# Redesigning a nanobody against a Thauera PglD N-terminal domain-containing protein

The target is a PglD N-terminal domain-containing protein from Thauera.

Target sequence: MRKIMLIGAGAGVSEEAVRAAFARIAPVEWVIIVRDGNPELPLILVAADVSHIGVYDVLVRADGLSLAGKRVRAHAVLR

Starting nanobody, numbered sequentially along the chain: QVQLQESGGGSVQAGGSLTLSCAASGYTKSRTVMGWFRQAPGKENEGVAAILISGGSRTYADSVKGRFTISRDNAKDTVYLRMNSLKPEDTAIYYCASIQIPGGGYIAYEYWGQGTQVTVSS

Backbone model:
């Protein structure tokens, strides 16, 4: 299990849309969208199972996903 | 330094309830997500629930929706997981985690507790 941070999604992004798009890359356990600060610039956290293709490949495939009309940048949450 | 200490684990019969607590220190409340994940024997870690500390927004894994409730008490620096209608498949080590999101960077750091065992017998 790994947490992936997505930055740059459109303001109207929903948890359902994130889950649906990310599920094509890796199994998704949960999604949370951080809107405090600036709701026009949501930050998305995805908990995903990266065991099948590895975290690097998940990041490469997640970077540039279109969410609510904008392309996101993907980052791993470090431990 | 962020420190997390779980408590409240134990053994319970199916259908029972438990409440887990996570005492936290050394974190900032803004842009902080806290949550629970679990690891059952022979399985990968599974995210269970998360809460945005400042705004209170919550999310749950599908497998626990309607049965588990995450909550926070910011005055006590404590996050709770109330687990109702427990099933044998909920048996796992439950970990508290904190994600600290710096405002100006692209890197977020995750801190974990030691874990607490929950055992649900039929």
């Amino acid at each position: 299990m790994r947490k992936i941070m997505l930055i740059g999604a459109g303001a109207g992004v929903s948890e359902e849309a994130v889950r649906a798009a990310f599920a094509r890359i890796a199994p998704v356990e949960w999604v949370i969208i951080v809107r405090d600060g600036n709701p026009e610039l949501p930050l998305i956290l995805v908990a995903a199972d990266v065991s099948h293709i590895g975290v690097y490949d998940v990041l490469v495939r997640a970077d540039g996903l279109s969410l609510a009309g904008k392309r996101v940048r993907a980052h791993a949450v470090l431990r | 330094q962020v420190q997390l200490q779980e408590s409240g684990g134990g053994s319970v019969q199916a259908g029972g309830s438990l409440t887990l607590s996570c005492a936290a220190s050394g974190y900032t409340k803004s842009r902080t997500v806290m949550g629970w994940f679990r690891q059952a024997p022979g399985k990968e870690n599974e995210g269970v629930a998360a809460i945005l500390i400042s705004g209170g927004s919550r999310t749950y894994a599908d497998s626990v929706k309607g049965r588990f409730t995450i909550s926070r008490d910011n005055a006590k620096d404590t996050v709770y997981l109330r687990m109702n209608s427990l099933k044998p498949e909920d048996t796992a080590i439950y970990y508290c985690a904190s994600i600290q999101i710096p405002g100006g960077g692209y890197i977020a750091y995750e801190y974990w507790g030691q874990g607490t065992q929950v055992t649900v017998s039929s």

All structures here are predictions, and the effect of each change is computed rather than measured.

## 1. E110L

Q: What happens when E110L replaces a glutamate in the binder's CDR3 loop with leucine?

A: The modelled interaction gets far weaker, so the starting sequence remains the working design. Binder Glu110 forms a salt bridge with target Lys3, rests against Arg79 and shares a backbone hydrogen bond with Leu78. The candidate cannot be placed reliably on the target. Leucine cannot pair with lysine's positive charge, which may explain the loss.

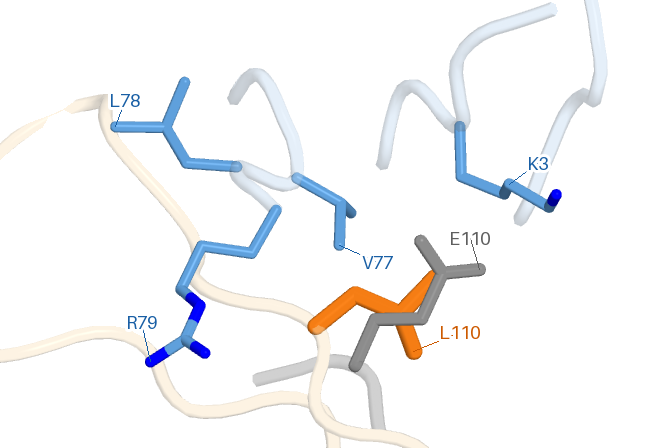
E110L beside target Lys3, Val77, Leu78 and Arg79, with the old side chain gray, the new one orange and target residues blue. Dashes in these pictures mark polar contacts in a single prediction; the text follows the consensus of the predictions, so the two can differ.

## 2. I51R and I101P

Q: How does a candidate with I51R in CDR2 and I101P in CDR3 fare?

A: It shows a large predicted loss and is dropped. Binder Ile51 only grazes target Ile32, while binder Ile101 lies against target Leu43. No dependable complex emerges afterward. Proline may restrict the loop, or arginine may disturb a normally hydrophobic position, but their effects cannot be separated.

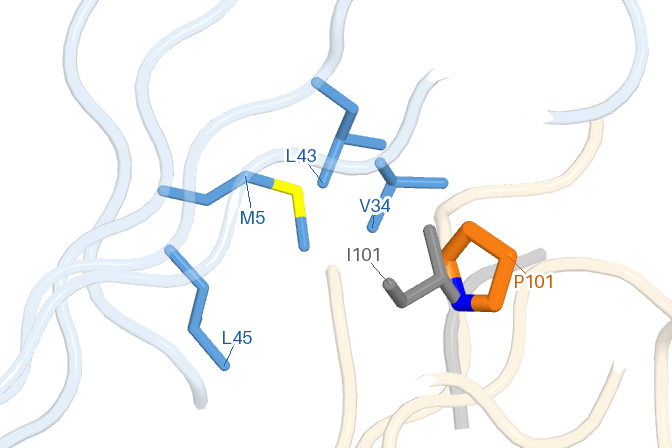
I101P near target Met5, Val34, Leu43 and Leu45.

## 3. T59R, I107L and E110N

Q: What follows from pairing T59R in CDR2 with I107L and E110N in CDR3?

A: This candidate is expected to be a much weaker binder and is set aside. Binder Thr59 touches the target strand from Trp30 to Ile32 and hydrogen-bonds to the Val31 backbone, while binder Ile107 meets target Leu78. The new contacts are uncertain. Like E110L, E110N removes the charge facing target Lys3, making it a plausible contributor.

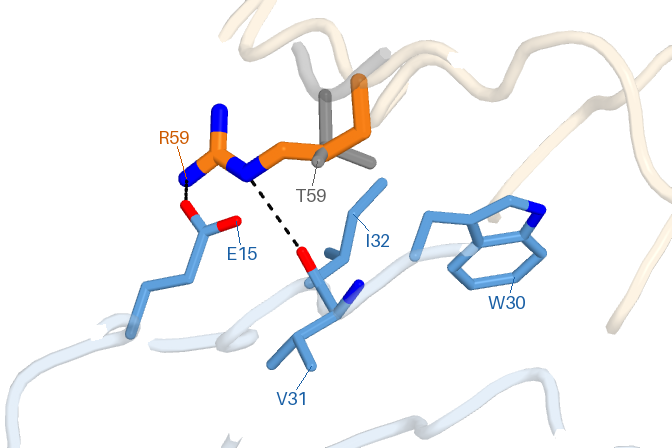
T59R with target Glu15, Trp30, Val31 and Ile32.

## 4. V33S and L52V

Q: What is the effect of two smaller side chains, V33S in CDR1 and L52V in CDR2?

A: Predicted binding falls sharply, and neither change is kept. Binder Val33 sits against target Ile32 and Leu45, and binder Leu52 against target Val34. The candidate's position is unresolved, but polar serine and shorter valine probably cover these hydrophobic strand residues less well.

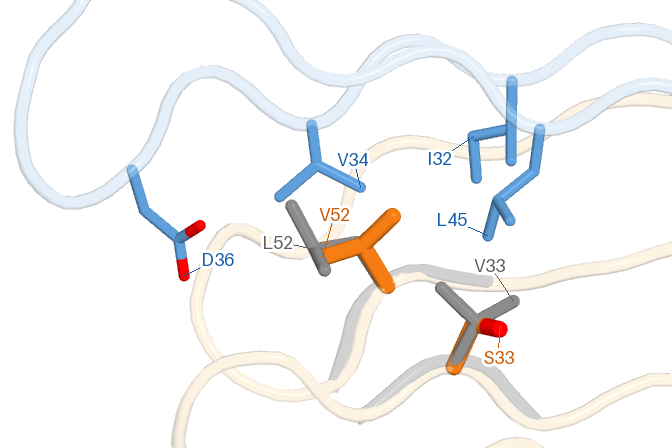
L52V and V33S laid onto the earlier design's pose, near target Ile32, Val34, Asp36 and Leu45.

## 5. Y106L, I107L and A108S

Q: How do three consecutive CDR3 changes, Y106L, I107L and A108S, affect the design?

A: They bring a large predicted loss, and the working design stands. Binder Tyr106 contacts target Ile7 and His75, while binder Ile107 and Ala108 lie along target Leu78 and Val77. Removing the aromatic ring or putting a hydroxyl beside Val77 could be costly, though there is no trustworthy new arrangement to inspect.

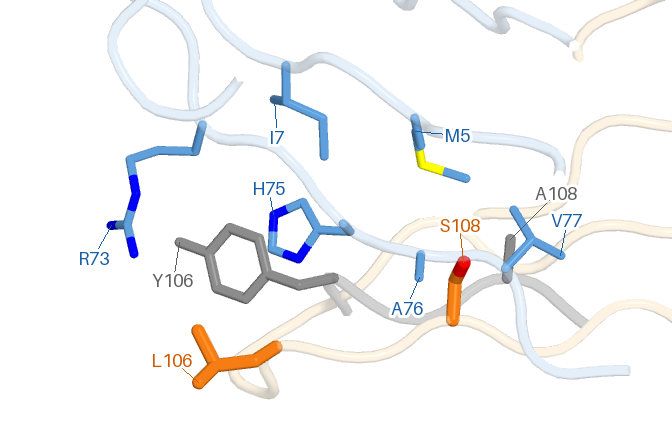
A108S and Y106L among target Met5, Ile7, His75 and Val77.

## 6. L52S, A108G and Y109Q

Q: What comes of combining L52S in CDR2 with A108G and Y109Q in CDR3?

A: The modelled interaction becomes much weaker, so all three are discarded. Binder Leu52, Ala108 and Tyr109 touch target Val34, Val77 and Leu78, respectively. The candidate finds no clear placement. Each replacement offers less nonpolar surface to a hydrophobic partner, and glycine may also loosen the loop.

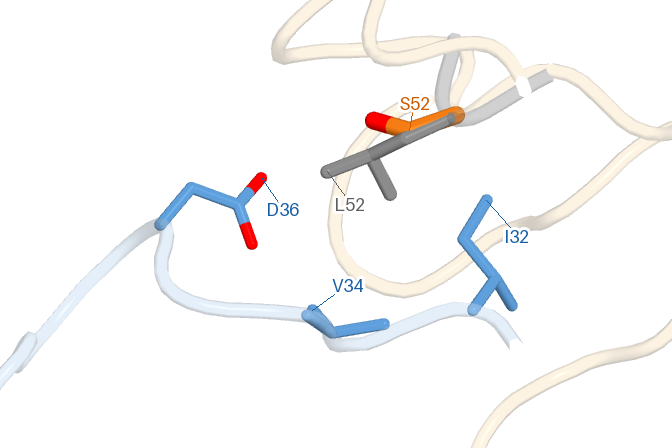
L52S overlaid on the earlier design's pose, with target Ile32, Val34 and Asp36.

## 7. I101M

Q: What does I101M do by putting an unbranched side chain into CDR3?

A: It gives a predicted gain and enters the working design. Binder Ile101 contacts target Leu43, whereas Met101 also reaches target Met5 and Leu45. Methionine's length and flexibility appear to let it spread across this hydrophobic patch of strand residues. As the only change, it can be credited with the gain.

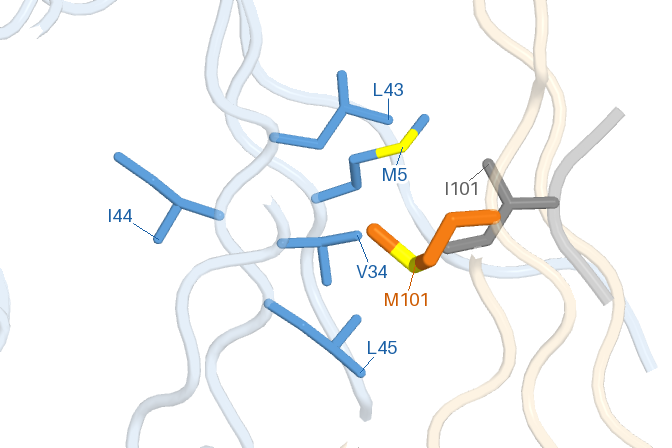
I101M beside target Met5, Val34, Leu43 and Leu45.

## 8. V33I, Q100E and M101I

Q: What if V33I in CDR1 and Q100E in CDR3 accompany the reversal M101I?

A: A far weaker binder is expected, so Met101 stays. The reversal gives up the side chain that reaches target Met5 and Leu45, probably explaining part of the loss. V33I adds bulk beside target Ile32, and Q100E adds charge at a position with no lasting target contact. Without a reliable complex, their roles remain open.

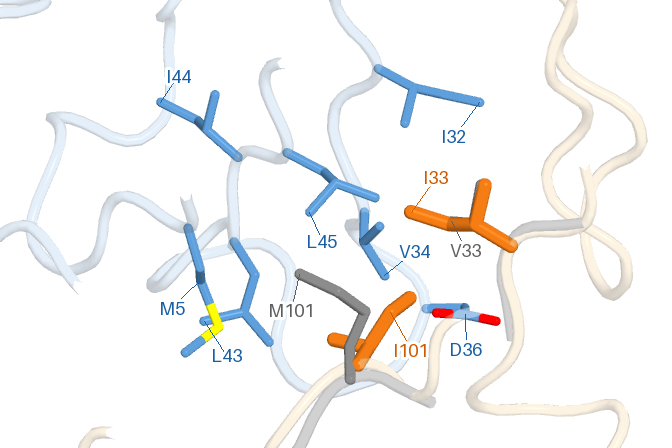
M101I and V33I laid onto the earlier design's pose, near target Met5, Ile32, Leu43 and Leu45.

## 9. E110R

Q: How does the design respond to the CDR3 charge reversal E110R?

A: The predicted loss is large, and glutamate is retained. Binder Glu110 pairs with target Lys3 and touches Val77 and Arg79. The candidate's placement is uncertain, but arginine would bring a positive charge toward two positive target residues. Together with E110L, this suggests a preference for negative charge here.

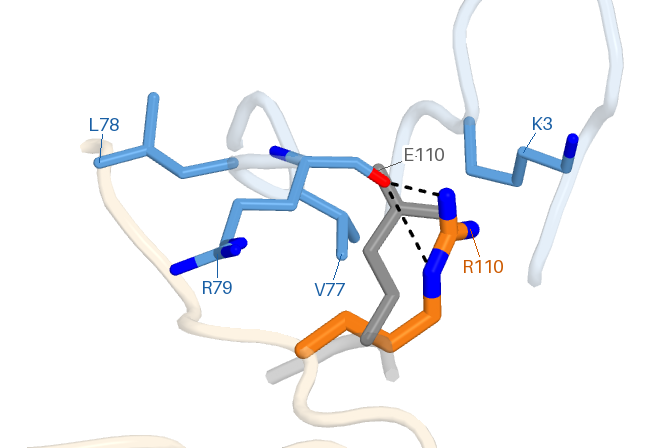
E110R near target Lys3, Val77, Leu78 and Arg79.

## 10. R31Y

Q: What happens when R31Y places an aromatic ring in CDR1?

A: The modelled interaction gets weaker, and Arg31 stays. Binder Arg31 touches target Val34 and hydrogen-bonds through its backbone to target Asp36. Tyr31 keeps both interactions, adds packing against target Asp36, Gly37 and Leu43, and hydrogen-bonds to the Asp36 backbone. These contacts do not explain the loss, although arginine's charge may suit the nearby aspartate.

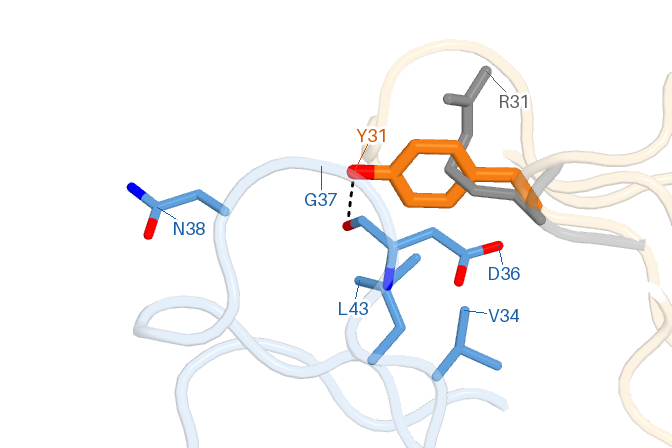
R31Y with target Val34, Asp36, Gly37 and Leu43.

## 11. A108V

Q: What results from A108V, a modest enlargement in CDR3?

A: The candidate is expected to bind far more weakly and is not kept. Binder Ala108 fits against target Met5 and Val77, with a backbone hydrogen bond to Leu78. No convincing complex forms with valine. Its branching right beside the backbone may be awkward in this arrangement.

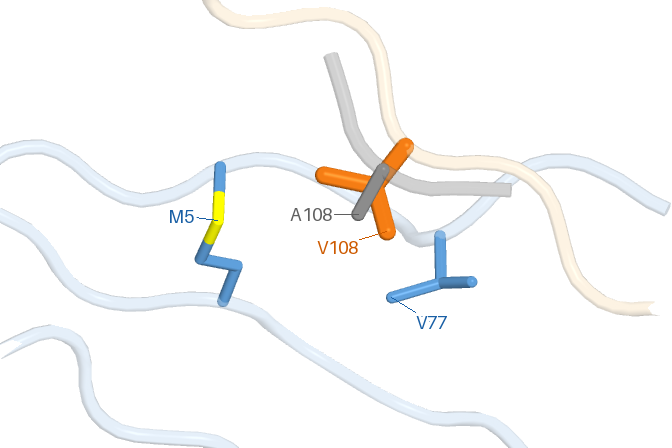
A108V beside target Met5 and Val77.

## 12. L52S, M101F and Y106L

Q: How does L52S in CDR2 perform alongside M101F and Y106L in CDR3?

A: Modelled binding drops steeply, leaving the working design unchanged. Binder Phe101 preserves methionine's contacts with target Met5, Leu43 and Leu45. However, binder Ser52 only brushes target Val34, and binder Leu106 only skims target His75, where their predecessors pack properly. Thinner packing at those two positions is a likely cause, though phenylalanine may contribute.

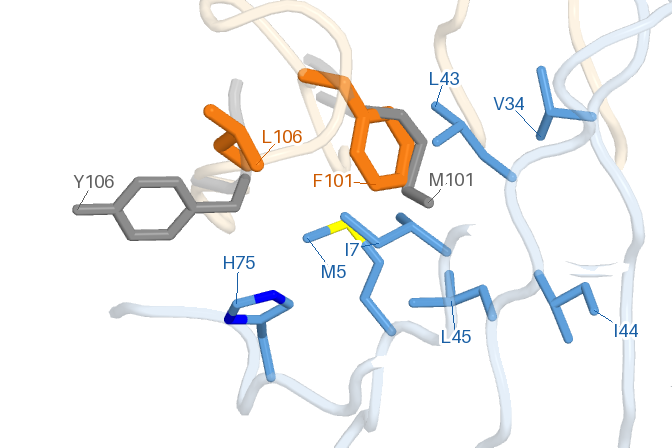
M101F and Y106L among target Met5, Ile7, Leu43, Leu45 and His75.

## 13. R31Q, G105L and Y109L

Q: What is the outcome of R31Q in CDR1 with G105L and Y109L in CDR3?

A: A large predicted loss rules this candidate out. Binder Gln31 keeps the contacts with target Val34 and Asp36 and adds Gly37, while binder Leu109 still meets target Leu78. Binder Gly105 grazes target Ile7, but Leu105 has no consistent partner. Such small differences do not account for the outcome.

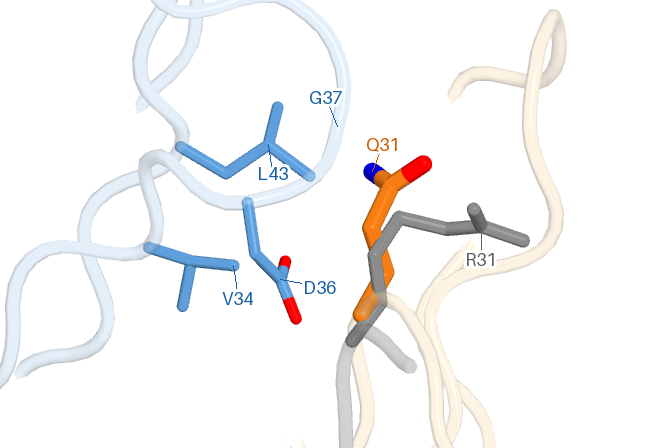
R31Q near target Val34, Asp36, Gly37 and Leu43.

## 14. S57Y, I107L and Y109H

Q: Where do S57Y in CDR2 and I107L and Y109H in CDR3 leave the design?

A: The modelled interaction is much weaker, and none is carried forward. Binder Ser57 lightly touches target Ile32 and Ile33, while binder Ile107 and Tyr109 both rest on target Leu78. The new geometry is unresolved, so crowding at position 57 and poorer coverage of Leu78 are only possibilities. I107L recurs in losing candidates but is never tested alone.

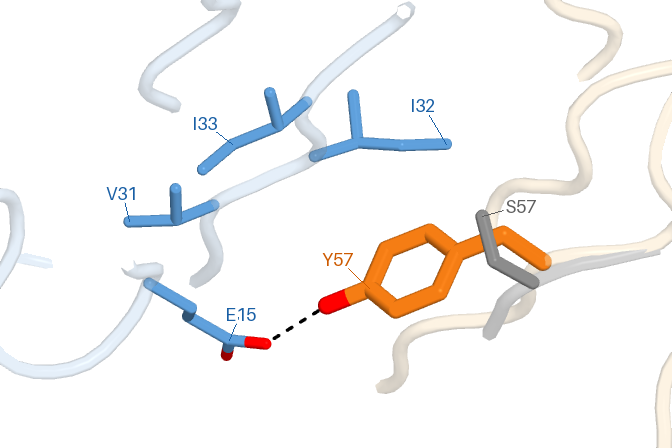
S57Y with target Glu15, Val31, Ile32 and Ile33.

## 15. T59K and P102L

Q: What do T59K in CDR2 and P102L in CDR3 do together?

A: The candidate is expected to be a stronger binder and becomes the working design. Binder Lys59 keeps threonine's packing against target Trp30 and Ile32 and gains a salt bridge with Glu15 on a target helix, though the hydrogen bond to Val31 is absent here. Binder Leu102 gives up proline's contacts with target Met5 and Leu43.

Elsewhere, binder Arg31 gains a hydrogen bond to the target Asp36 backbone, binder Phe37 leaves target Lys3 and Trp30, and binder Lys65 is no longer near the like-charged target Arg19. The salt bridge is an appealing explanation, but neither change is isolated. The earlier loss with T59R, also positive, may reflect its companion changes.

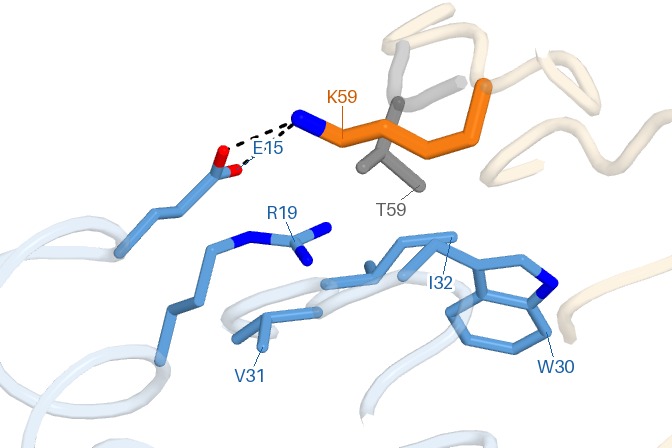
T59K beside target Glu15, Arg19, Trp30, Val31 and Ile32.

## 16. A108W

Q: What happens when A108W introduces the largest side chain into CDR3?

A: Predicted binding is about the same, so the working design keeps alanine. Binder Trp108 retains the contacts with target Met5 and Val77 and adds His75, but loses the backbone hydrogen bond with Leu78. The nanobody shifts: its Arg31 reaches target Gly37 and Leu41 and its Phe37 regains target Lys3, while its Ile99 leaves target Lys3 and Leu45. Gains and losses seem to cancel, and size alone is unlikely to explain the A108V result.

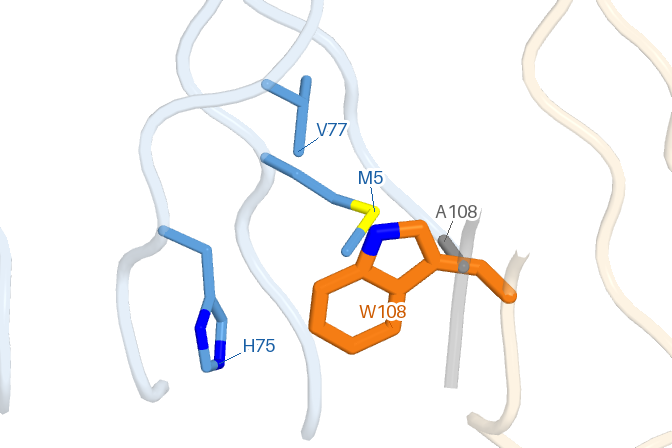
A108W with target Met5, His75 and Val77, the old binder laid onto the new pose.

## 17. R58P, Y106F and A108W

Q: How does A108W fare when joined by R58P in CDR2 and Y106F in CDR3?

A: The modelled interaction gets stronger, and all three changes are adopted. Binder Trp108 again contacts target Met5, His75 and Val77, and binder Phe106 keeps tyrosine's contact with target Ile7. Binder position 58 has no persistent partner before or after.

Binder Arg31 gains a hydrogen bond to the target Leu41 backbone, and binder Phe37 meets target Lys3 and Leu78, while binder Leu52 and Ile99 shed some packing. Since A108W alone is neutral, the gain seems to require R58P, Y106F or both. The contacts do not reveal why, although proline might steady CDR2.

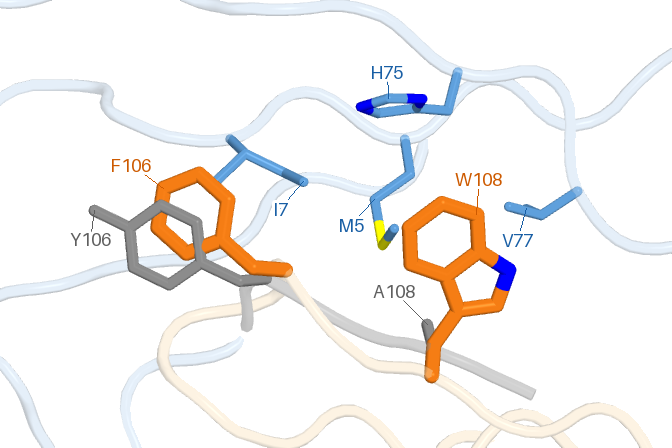
A108W and Y106F near target Met5, Ile7, His75 and Val77, the old binder laid onto the new pose.

## What this target wants from a binder

Candidate 17 is the best overall and is expected to be a far stronger binder than the start. It carries R58P, T59K, I101M, P102L, Y106F and A108W.

Final sequence: QVQLQESGGGSVQAGGSLTLSCAASGYTKSRTVMGWFRQAPGKENEGVAAILISGGSPKYADSVKGRFTISRDNAKDTVYLRMNSLKPEDTAIYYCASIQMLGGGFIWYEYWGQGTQVTVSS

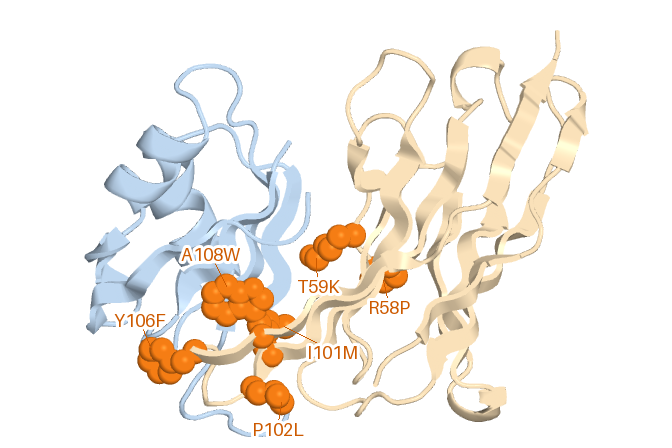
The final complex, with the target pale blue, the binder pale orange and side chains that differ from the start as orange spheres.

The predictions favor hydrophobic coverage of the target's strands. The clearest case is flexible Met101 on the binder, against target Met5 and Leu43. Binder Val33 and Leu52 cover target Ile32, Leu45 and Val34, while the binder's aromatic Phe106 and Trp108 cover target Ile7, Met5, His75 and Val77. Binder Phe37, Ile99 and Trp112 gather around target Leu78.

Around this patch, the predictions favor charged binder residues. Glu110 outperforms leucine and arginine, although in the final complex it engages target Val77 and Leu78 without the earlier Lys3 salt bridge. Arg31 outperforms tyrosine and hydrogen-bonds to the target backbone at Val34, Asp36 and Leu41. Lys59 pairs with target Glu15, though its benefit is seen only together with P102L.

The predictions argue against leucine or arginine at binder position 110, valine at 108 and tyrosine at 31. Less certainly, because the evidence comes from combined changes, they also disfavor smaller or polar side chains at 33 and 52, and replacing the aromatic ring at 106 or the tyrosine at 109.